# Designing a nanobody against adenine deaminase

The target is adenine deaminase (Ade) from Nitrososphaerota, possibly a single domain of it.

Target sequence: MTKTVKLHKFSEDDFTVKSRDNTTNVNVINMKTEIITEKINENLSVKDGNVVASADKDIWKVAAFDRTFGTRKHTVGFLKNFAAKIGAFASTWNFHENNMLVIGSNEKDMAKAANSLVNTQGGIVVVSGEKILASMPLQMAGIVSTNSFETVSENFENLNAVLADTGCKFKKPHLIPLFLPFLALPDIRILSTGLVDVKNRSFLSVFA

Starting nanobody, numbered sequentially along the chain: EVQLVESGGGLVQAGGSLRLSCVASGIDVKHNPLAWYRQPPGNERDWVATIVDDYTDYADSVKGRFTVSRDNAKNTLYLQMNSLEPEDTATYYCWDYENGIWGQGTLVTVSS

The two are predicted to dock like this:
Amino acid sequence: MTKTVKLHKFSEDDFTVKSRDNTTNVNVINMKTEIITEKINENLSVKDGNVVASADKDIWKVAAFDRTFGTRKHTVGFLKNFAAKIGAFASTWNFHENNMLVIGSNEKDMAKAANSLVNTQGGIVVVSGEKILASMPLQMAGIVSTNSFETVSENFENLNAVLADTGCKFKKPHLIPLFLPFLALPDIRILSTGLVDVKNRSFLSVFA
Amino acid sequence: EVQLVESGGGLVQAGGSLRLSCVASGIDVKHNPLAWYRQPPGNERDWVATIVDDYTDYADSVKGRFTVSRDNAKNTLYLQMNSLEPEDTATYYCWDYENGIWGQGTLVTVSS
């Protein structure tokens, strides 16, 4: 007897940003580098009540989840300058073991990426057109802490090459989701509990 | 294999200047994401400055007084500290974002 097993914990709805307007202004994490961010404001279209990413503006959705058992606390925001022509890039390789960061151009691929990491119990994945372009188990990524990393930089070369082949201009894009929730750095950061203005020690609305 | 070695710390009077050095091996400082952090006595480490490629960023408390730079030929990261204040007293560390490697630190003491 085969029972239907729910293979996914995430749906497209987990990545929506609701608005009643036709366009809306949002706070955006502008990636100057893999590490350095700045807060900017951008106007984005709303489609069927959902604020959407913009390929023309190089603006992506970014979501931060807390994977703690029994909770799906999360924040959805926006990120600029990722430049890769992919559907989603997701990682649980983070200083806090329950963090998952998902960067994406569309909610379908973002949900696929998130669910892929549920199935593998963590790691790093790149998805486009509902297909996995790269996958890296968490064991190969290694352990990170603020005291030291237990990882080998060369292990990320294939992942970074896949992203470079899709147009990503950052040399070490695997560092992006690691440091987006890292509050020991300014400027604008993203946690499962909210979008953060680190310098002012305050939470921001996604709406500007 | 990756090593960062800070030097240049010492005792300085308020208003003075120091230049800290961080000599790297096992990485290339030219474009590698690097930072300076500091740990004041009895406190947690605080971010001071970051350099990635052509971009730099600074904590508000040091902006305008401190400058991060590098010498690619010597594979060395610098922190030029001007107009030092007693509140700048700390052990200063360089840090490699890619490998999570800290240096051993160099102590800066600013007397009033």

All structures and outcomes here are computed predictions, not experimental measurements.

## CDR3 and CDR1

Problem: What does the replacement E98S, in the binder's CDR3, do to the starting design?

Solution: Predicted affinity is lower. E98 forms a salt bridge with target K172 and rests against S153. Serine only grazes the target's K172, H174 and L175, and the binder docks differently, suggesting that the charge pair helps position this design.

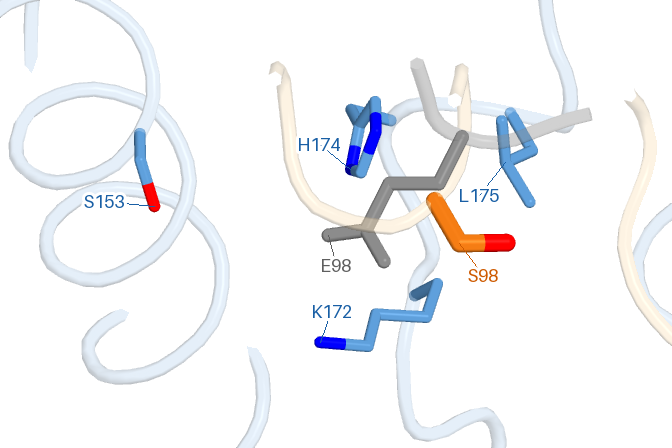
Binder replacement E98S near target S153, K172, H174 and L175, with the old side chain gray, the new one orange and target residues blue. Throughout, dashed lines are the polar contacts of just the one model drawn; the discussion ignores those that don't recur across predictions.

Problem: How does E98V fare at the same position?

Solution: The predicted effect is strongly negative. Valine keeps no stable contact with the target, and the binding mode changes. A branched hydrocarbon offers target K172 neither a charge nor a hydrogen bond, which probably explains the loss.

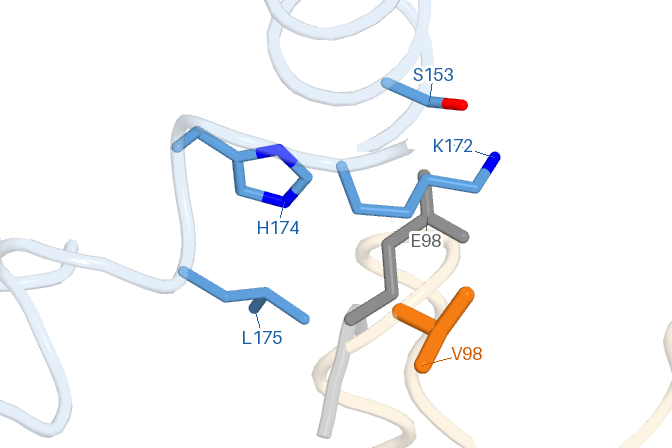
E98V with target S153, K172, H174 and L175.

Problem: What follows from G100E, further along CDR3?

Solution: Predicted affinity is much lower. The glycine lightly brushes target N147, S148 and F149, whereas the glutamate candidate cannot be placed reliably. A charge may be costly beside this partly nonpolar surface.

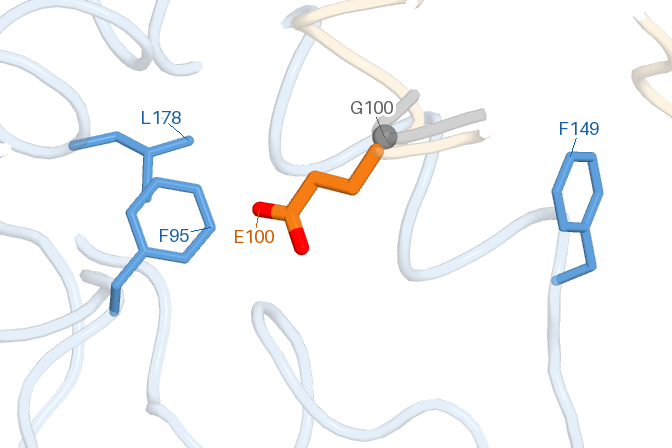
G100E with target F95, F149 and L178.

Problem: How does the CDR1 replacement P33L compare with the starting design?

Solution: It has a large negative predicted effect. Binder P33 lies against target I35, and with leucine no dependable binding arrangement emerges. Both residues are nonpolar, so proline's compact shape or backbone rigidity may be what matters.

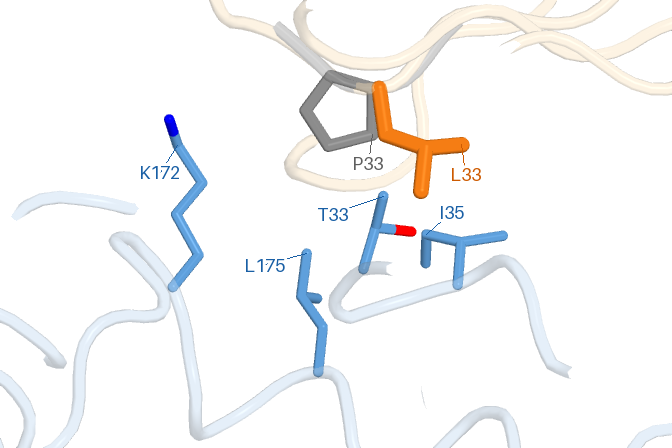
P33L overlaid on the earlier design's pose, with target T33, I35, K172 and L175.

Problem: What happens with G100L in CDR3?

Solution: Predicted affinity is higher, and this candidate becomes the running best. Where glycine hardly reached the target, leucine nestles against its W93, V144, L178 and F179. Burying that hydrophobic patch likely drives the gain.

Other contacts rearrange too. The backbone of binder H31 gains a hydrogen bond to target K172, and binder Y37 gains one to the backbone of target A184. Binder W95, E98 and W102 lose their links to target F149, S153 and the T146 backbone, respectively.

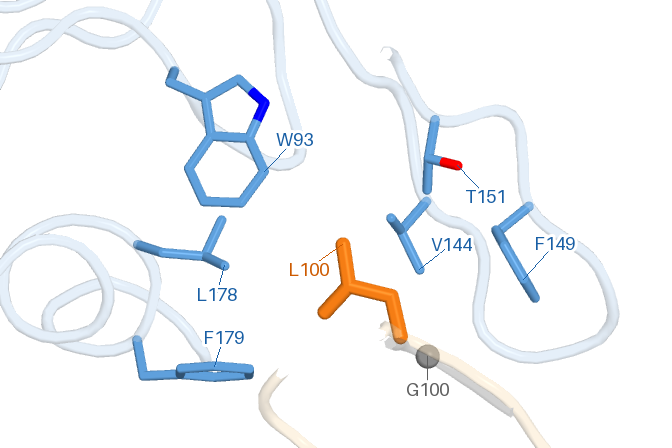
G100L with target W93, V144, F149, T151, L178 and F179.

## CDR2 and CDR3

Problem: With G100L in place, what does V52A do in CDR2?

Solution: The predicted effect is negative. Valine spans target T33, I35 and I36, while alanine reaches only I36. The binder shifts, picking up contacts elsewhere but losing the H31 and Y37 hydrogen bonds and the contact between its W47 and target L185. Valine's bulk seems to keep it seated.

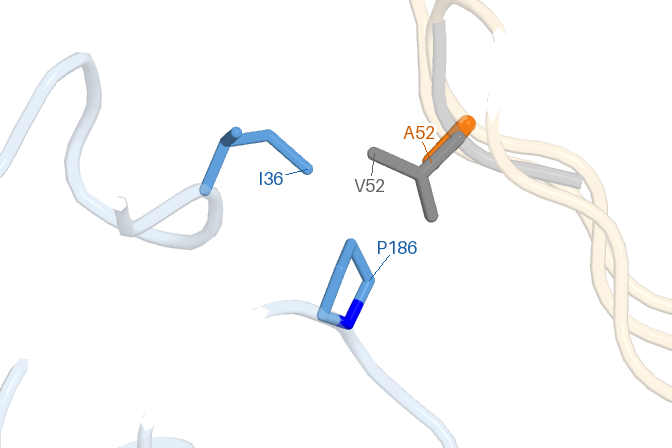
V52A with the old binder overlaid on the new pose, beside target I36 and P186.

Problem: How does Y97Q, in CDR3, compare with the running best?

Solution: Predicted affinity is far lower. The tyrosine ring sits against target I35, F179 and L185, but the glutamine candidate has no trustworthy placement. A flexible polar chain is probably a poor match for these three hydrophobic residues.

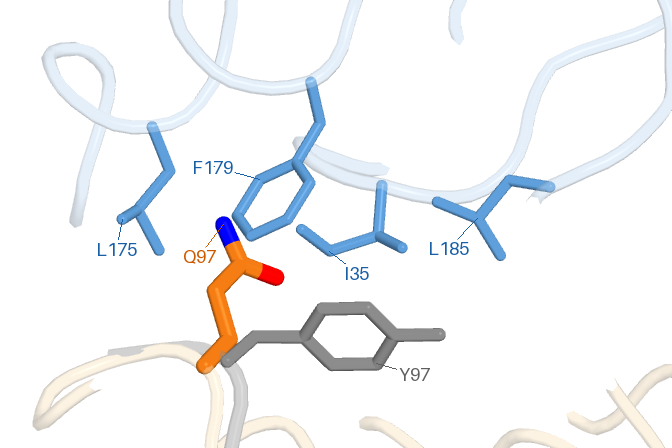
Y97Q overlaid on the earlier design's pose, with target I35, L175, F179 and L185.

Problem: Does I101L, also in CDR3, make a difference?

Solution: Predicted affinity is about the same, so the running best stays. Isoleucine touches target F149 and leucine has no lasting target contact, which suggests that this interaction contributes little.

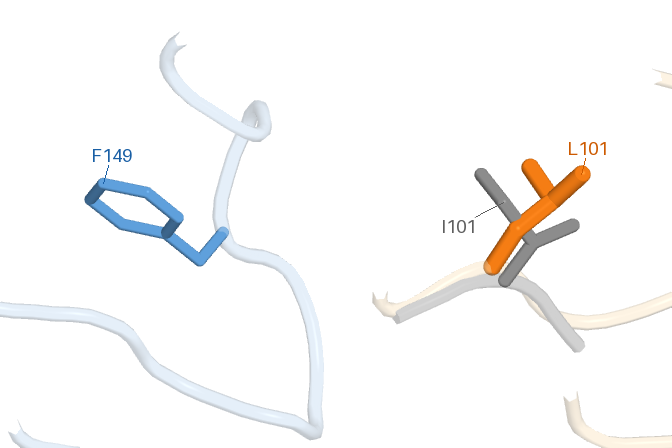
I101L with target F149.

Problem: What does E98P do to the running best?

Solution: The predicted effect is sharply negative. The salt bridge to target K172 disappears, and the binder docks another way, with proline against target S145. Like valine, proline has no polar side chain for the lysine, and it may also distort the loop.

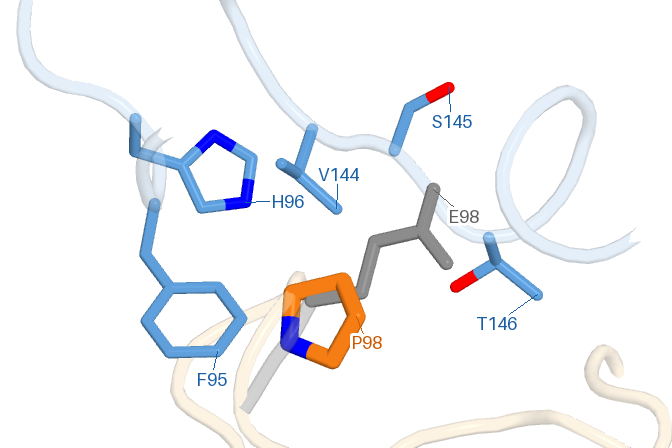
E98P with the old binder overlaid on the new pose, beside target F95, H96, V144, S145 and T146.

## Across the three loops

Problem: What comes of N32P in CDR1?

Solution: Predicted affinity is much lower. Asparagine only skims target K172, and proline makes no persistent contact. The binder moves, and its H31, Y55 and L100 lose their links to target K172, K32 and L178, respectively. N32 may therefore matter mainly for the shape of its loop.

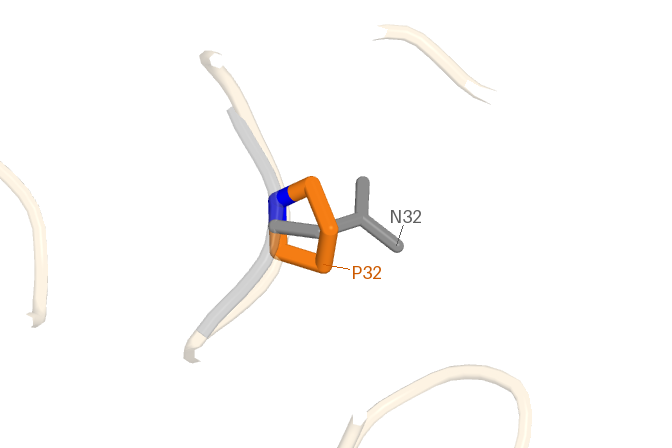
N32P with the old binder overlaid on the new pose, and no target residue near enough to draw.

Problem: How does the CDR2 replacement Y55F fare?

Solution: The predicted effect is neutral, and tyrosine is retained. Either ring lies against target K32 and T33, so the hydroxyl appears dispensable.

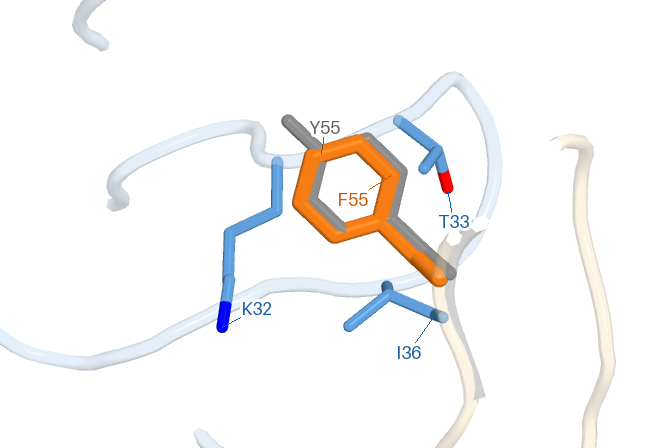
Y55F with target K32, T33 and I36.

Problem: What changes with L100I in CDR3?

Solution: Predicted affinity is essentially unchanged, and leucine stays. Isoleucine keeps target W93 and L178, gives up V144 and F179, and adds F95. The patch seems to accept either shape of a medium-sized aliphatic side chain.

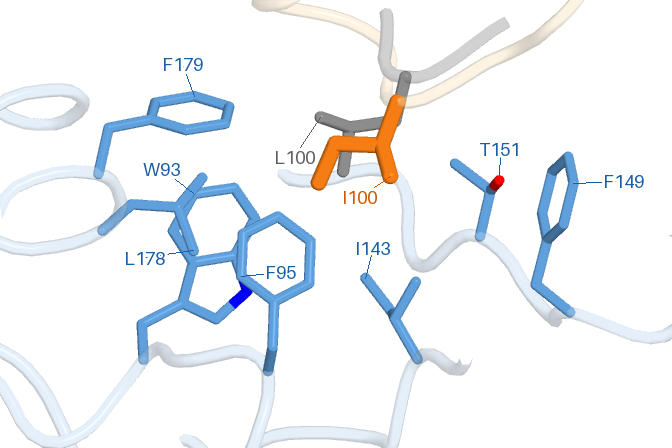
L100I with target W93, F95, I143, F149, T151, L178 and F179.

Problem: What is the effect of E98Q, nearby in CDR3?

Solution: Predicted affinity is lower. Glutamine still touches target K172, but a hydrogen bond takes the place of the salt bridge, and binder L100 loses contact with target V144. Either change could contribute, so the missing charge cannot be singled out.

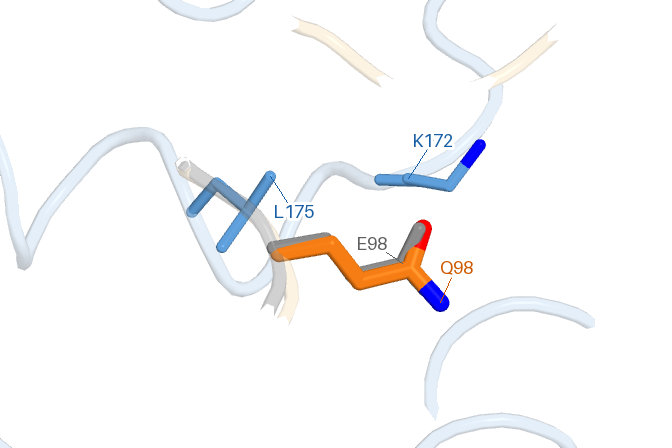
E98Q with target K172 and L175.

## CDR3 and its CDR1 neighbor

Problem: How does Y97F, in CDR3, compare with the running best?

Solution: The predicted effect is positive, making this candidate, with both G100L and Y97F, the running best. Phenylalanine meets the same target residues as tyrosine: I35, F179 and L185. The contacts alone do not explain the gain, but removing a hydroxyl from hydrophobic surroundings plausibly helps, consistent with glutamine's poor showing.

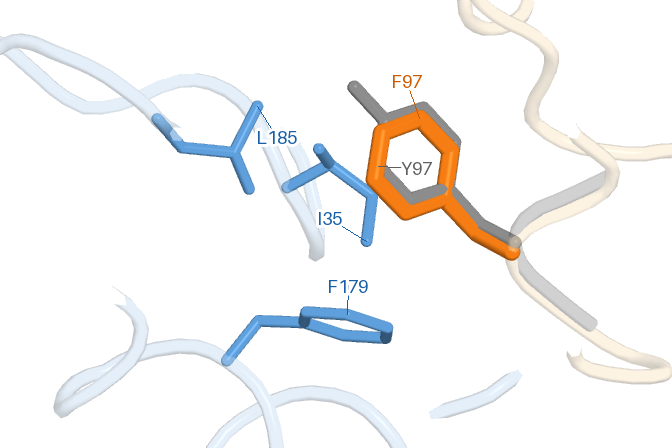
Y97F with target I35, F179 and L185.

Problem: What does the CDR1 replacement N32W do to this design?

Solution: Predicted affinity is far lower. Tryptophan, like asparagine, only brushes target K172, and neighboring binder P33 loses contact with target I35. As with proline at this position, a disturbed loop is a plausible cause.

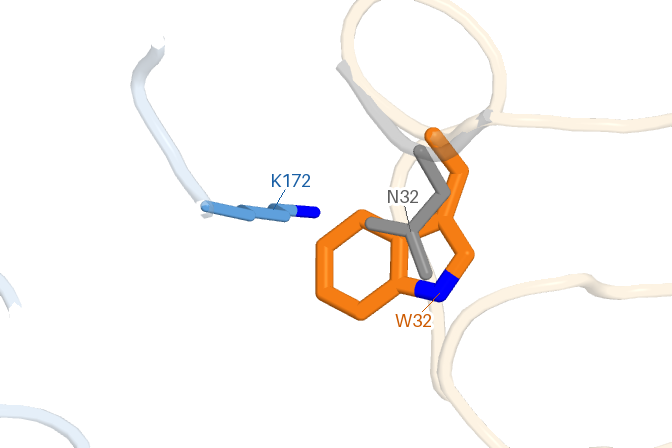
N32W with target K172.

Problem: How does L100Y fare in CDR3?

Solution: Its predicted effect is negative. Tyrosine keeps leucine's contacts with target W93, L178 and F179 and adds F95, so lost contacts are not the explanation. Its larger ring or polar hydroxyl may suit the patch less well than leucine or isoleucine does.

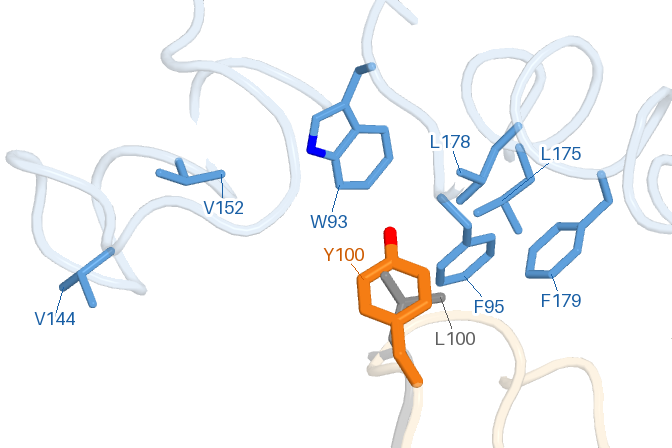
L100Y with target W93, F95, V144, V152, L175, L178 and F179.

Problem: What does E98S do when CDR3 carries F97 and L100?

Solution: Predicted affinity is about level, and E98 stays. Serine trades the salt bridge for a hydrogen bond while remaining against target K172. The same replacement was unfavorable in the starting design, so the improved hydrophobic contacts may now hold the loop where serine can reach. The contacts do not show why glutamine did worse, though it was tried before Y97F.

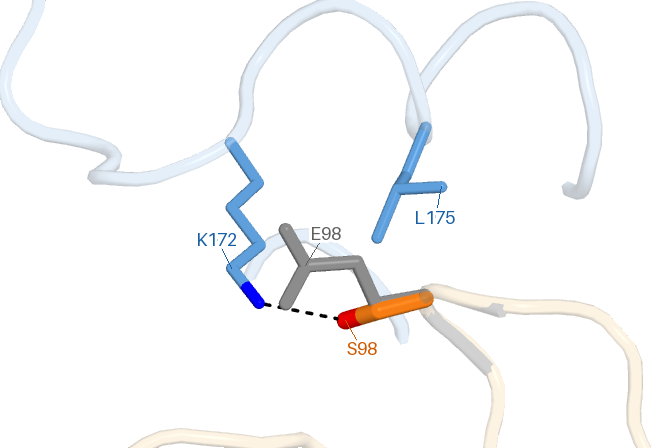
E98S with target K172 and L175.

## The whole interface

The best design overall carries G100L and Y97F. Its predicted affinity is higher than that of the start, and its interface is modelled with confidence.

Final sequence: EVQLVESGGGLVQAGGSLRLSCVASGIDVKHNPLAWYRQPPGNERDWVATIVDDYTDYADSVKGRFTVSRDNAKNTLYLQMNSLEPEDTATYYCWDFENLIWGQGTLVTVSS

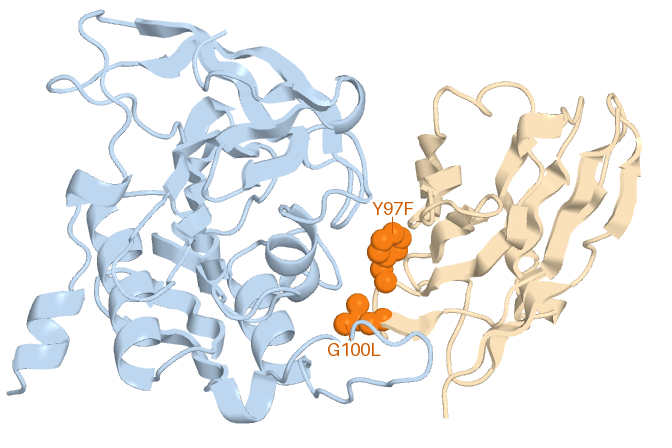
The final complex, with the target pale blue, the binder pale orange and the side chains that differ from the start as orange spheres.

The predictions favor two hydrophobic anchors in CDR3. Binder position 97 does best with phenylalanine against target I35, F179 and L185. Position 100 favors leucine or isoleucine against target W93 and L178. Beside them, position 98 favors a polar partner for target K172: glutamate is the most consistent, while serine matches it in the design with both anchors.

Along target residues 32 to 36, the predictions favor keeping binder P33 and V52, with either tyrosine or phenylalanine at 55. Binder N32 is also best kept despite its scant contact, whereas position 101 tolerates leucine. The final model adds binder Y37 and W47 against target residues 184 to 186, and salt bridges from binder D53 and D60 to target K171 and K199, though none of these positions was varied.

The predictions argue against glutamine at binder position 97, glutamate or tyrosine at 100, and valine, proline or glutamine at 98. They also disfavor shrinking V52 to alanine, exchanging P33 for leucine, and placing proline or tryptophan at 32.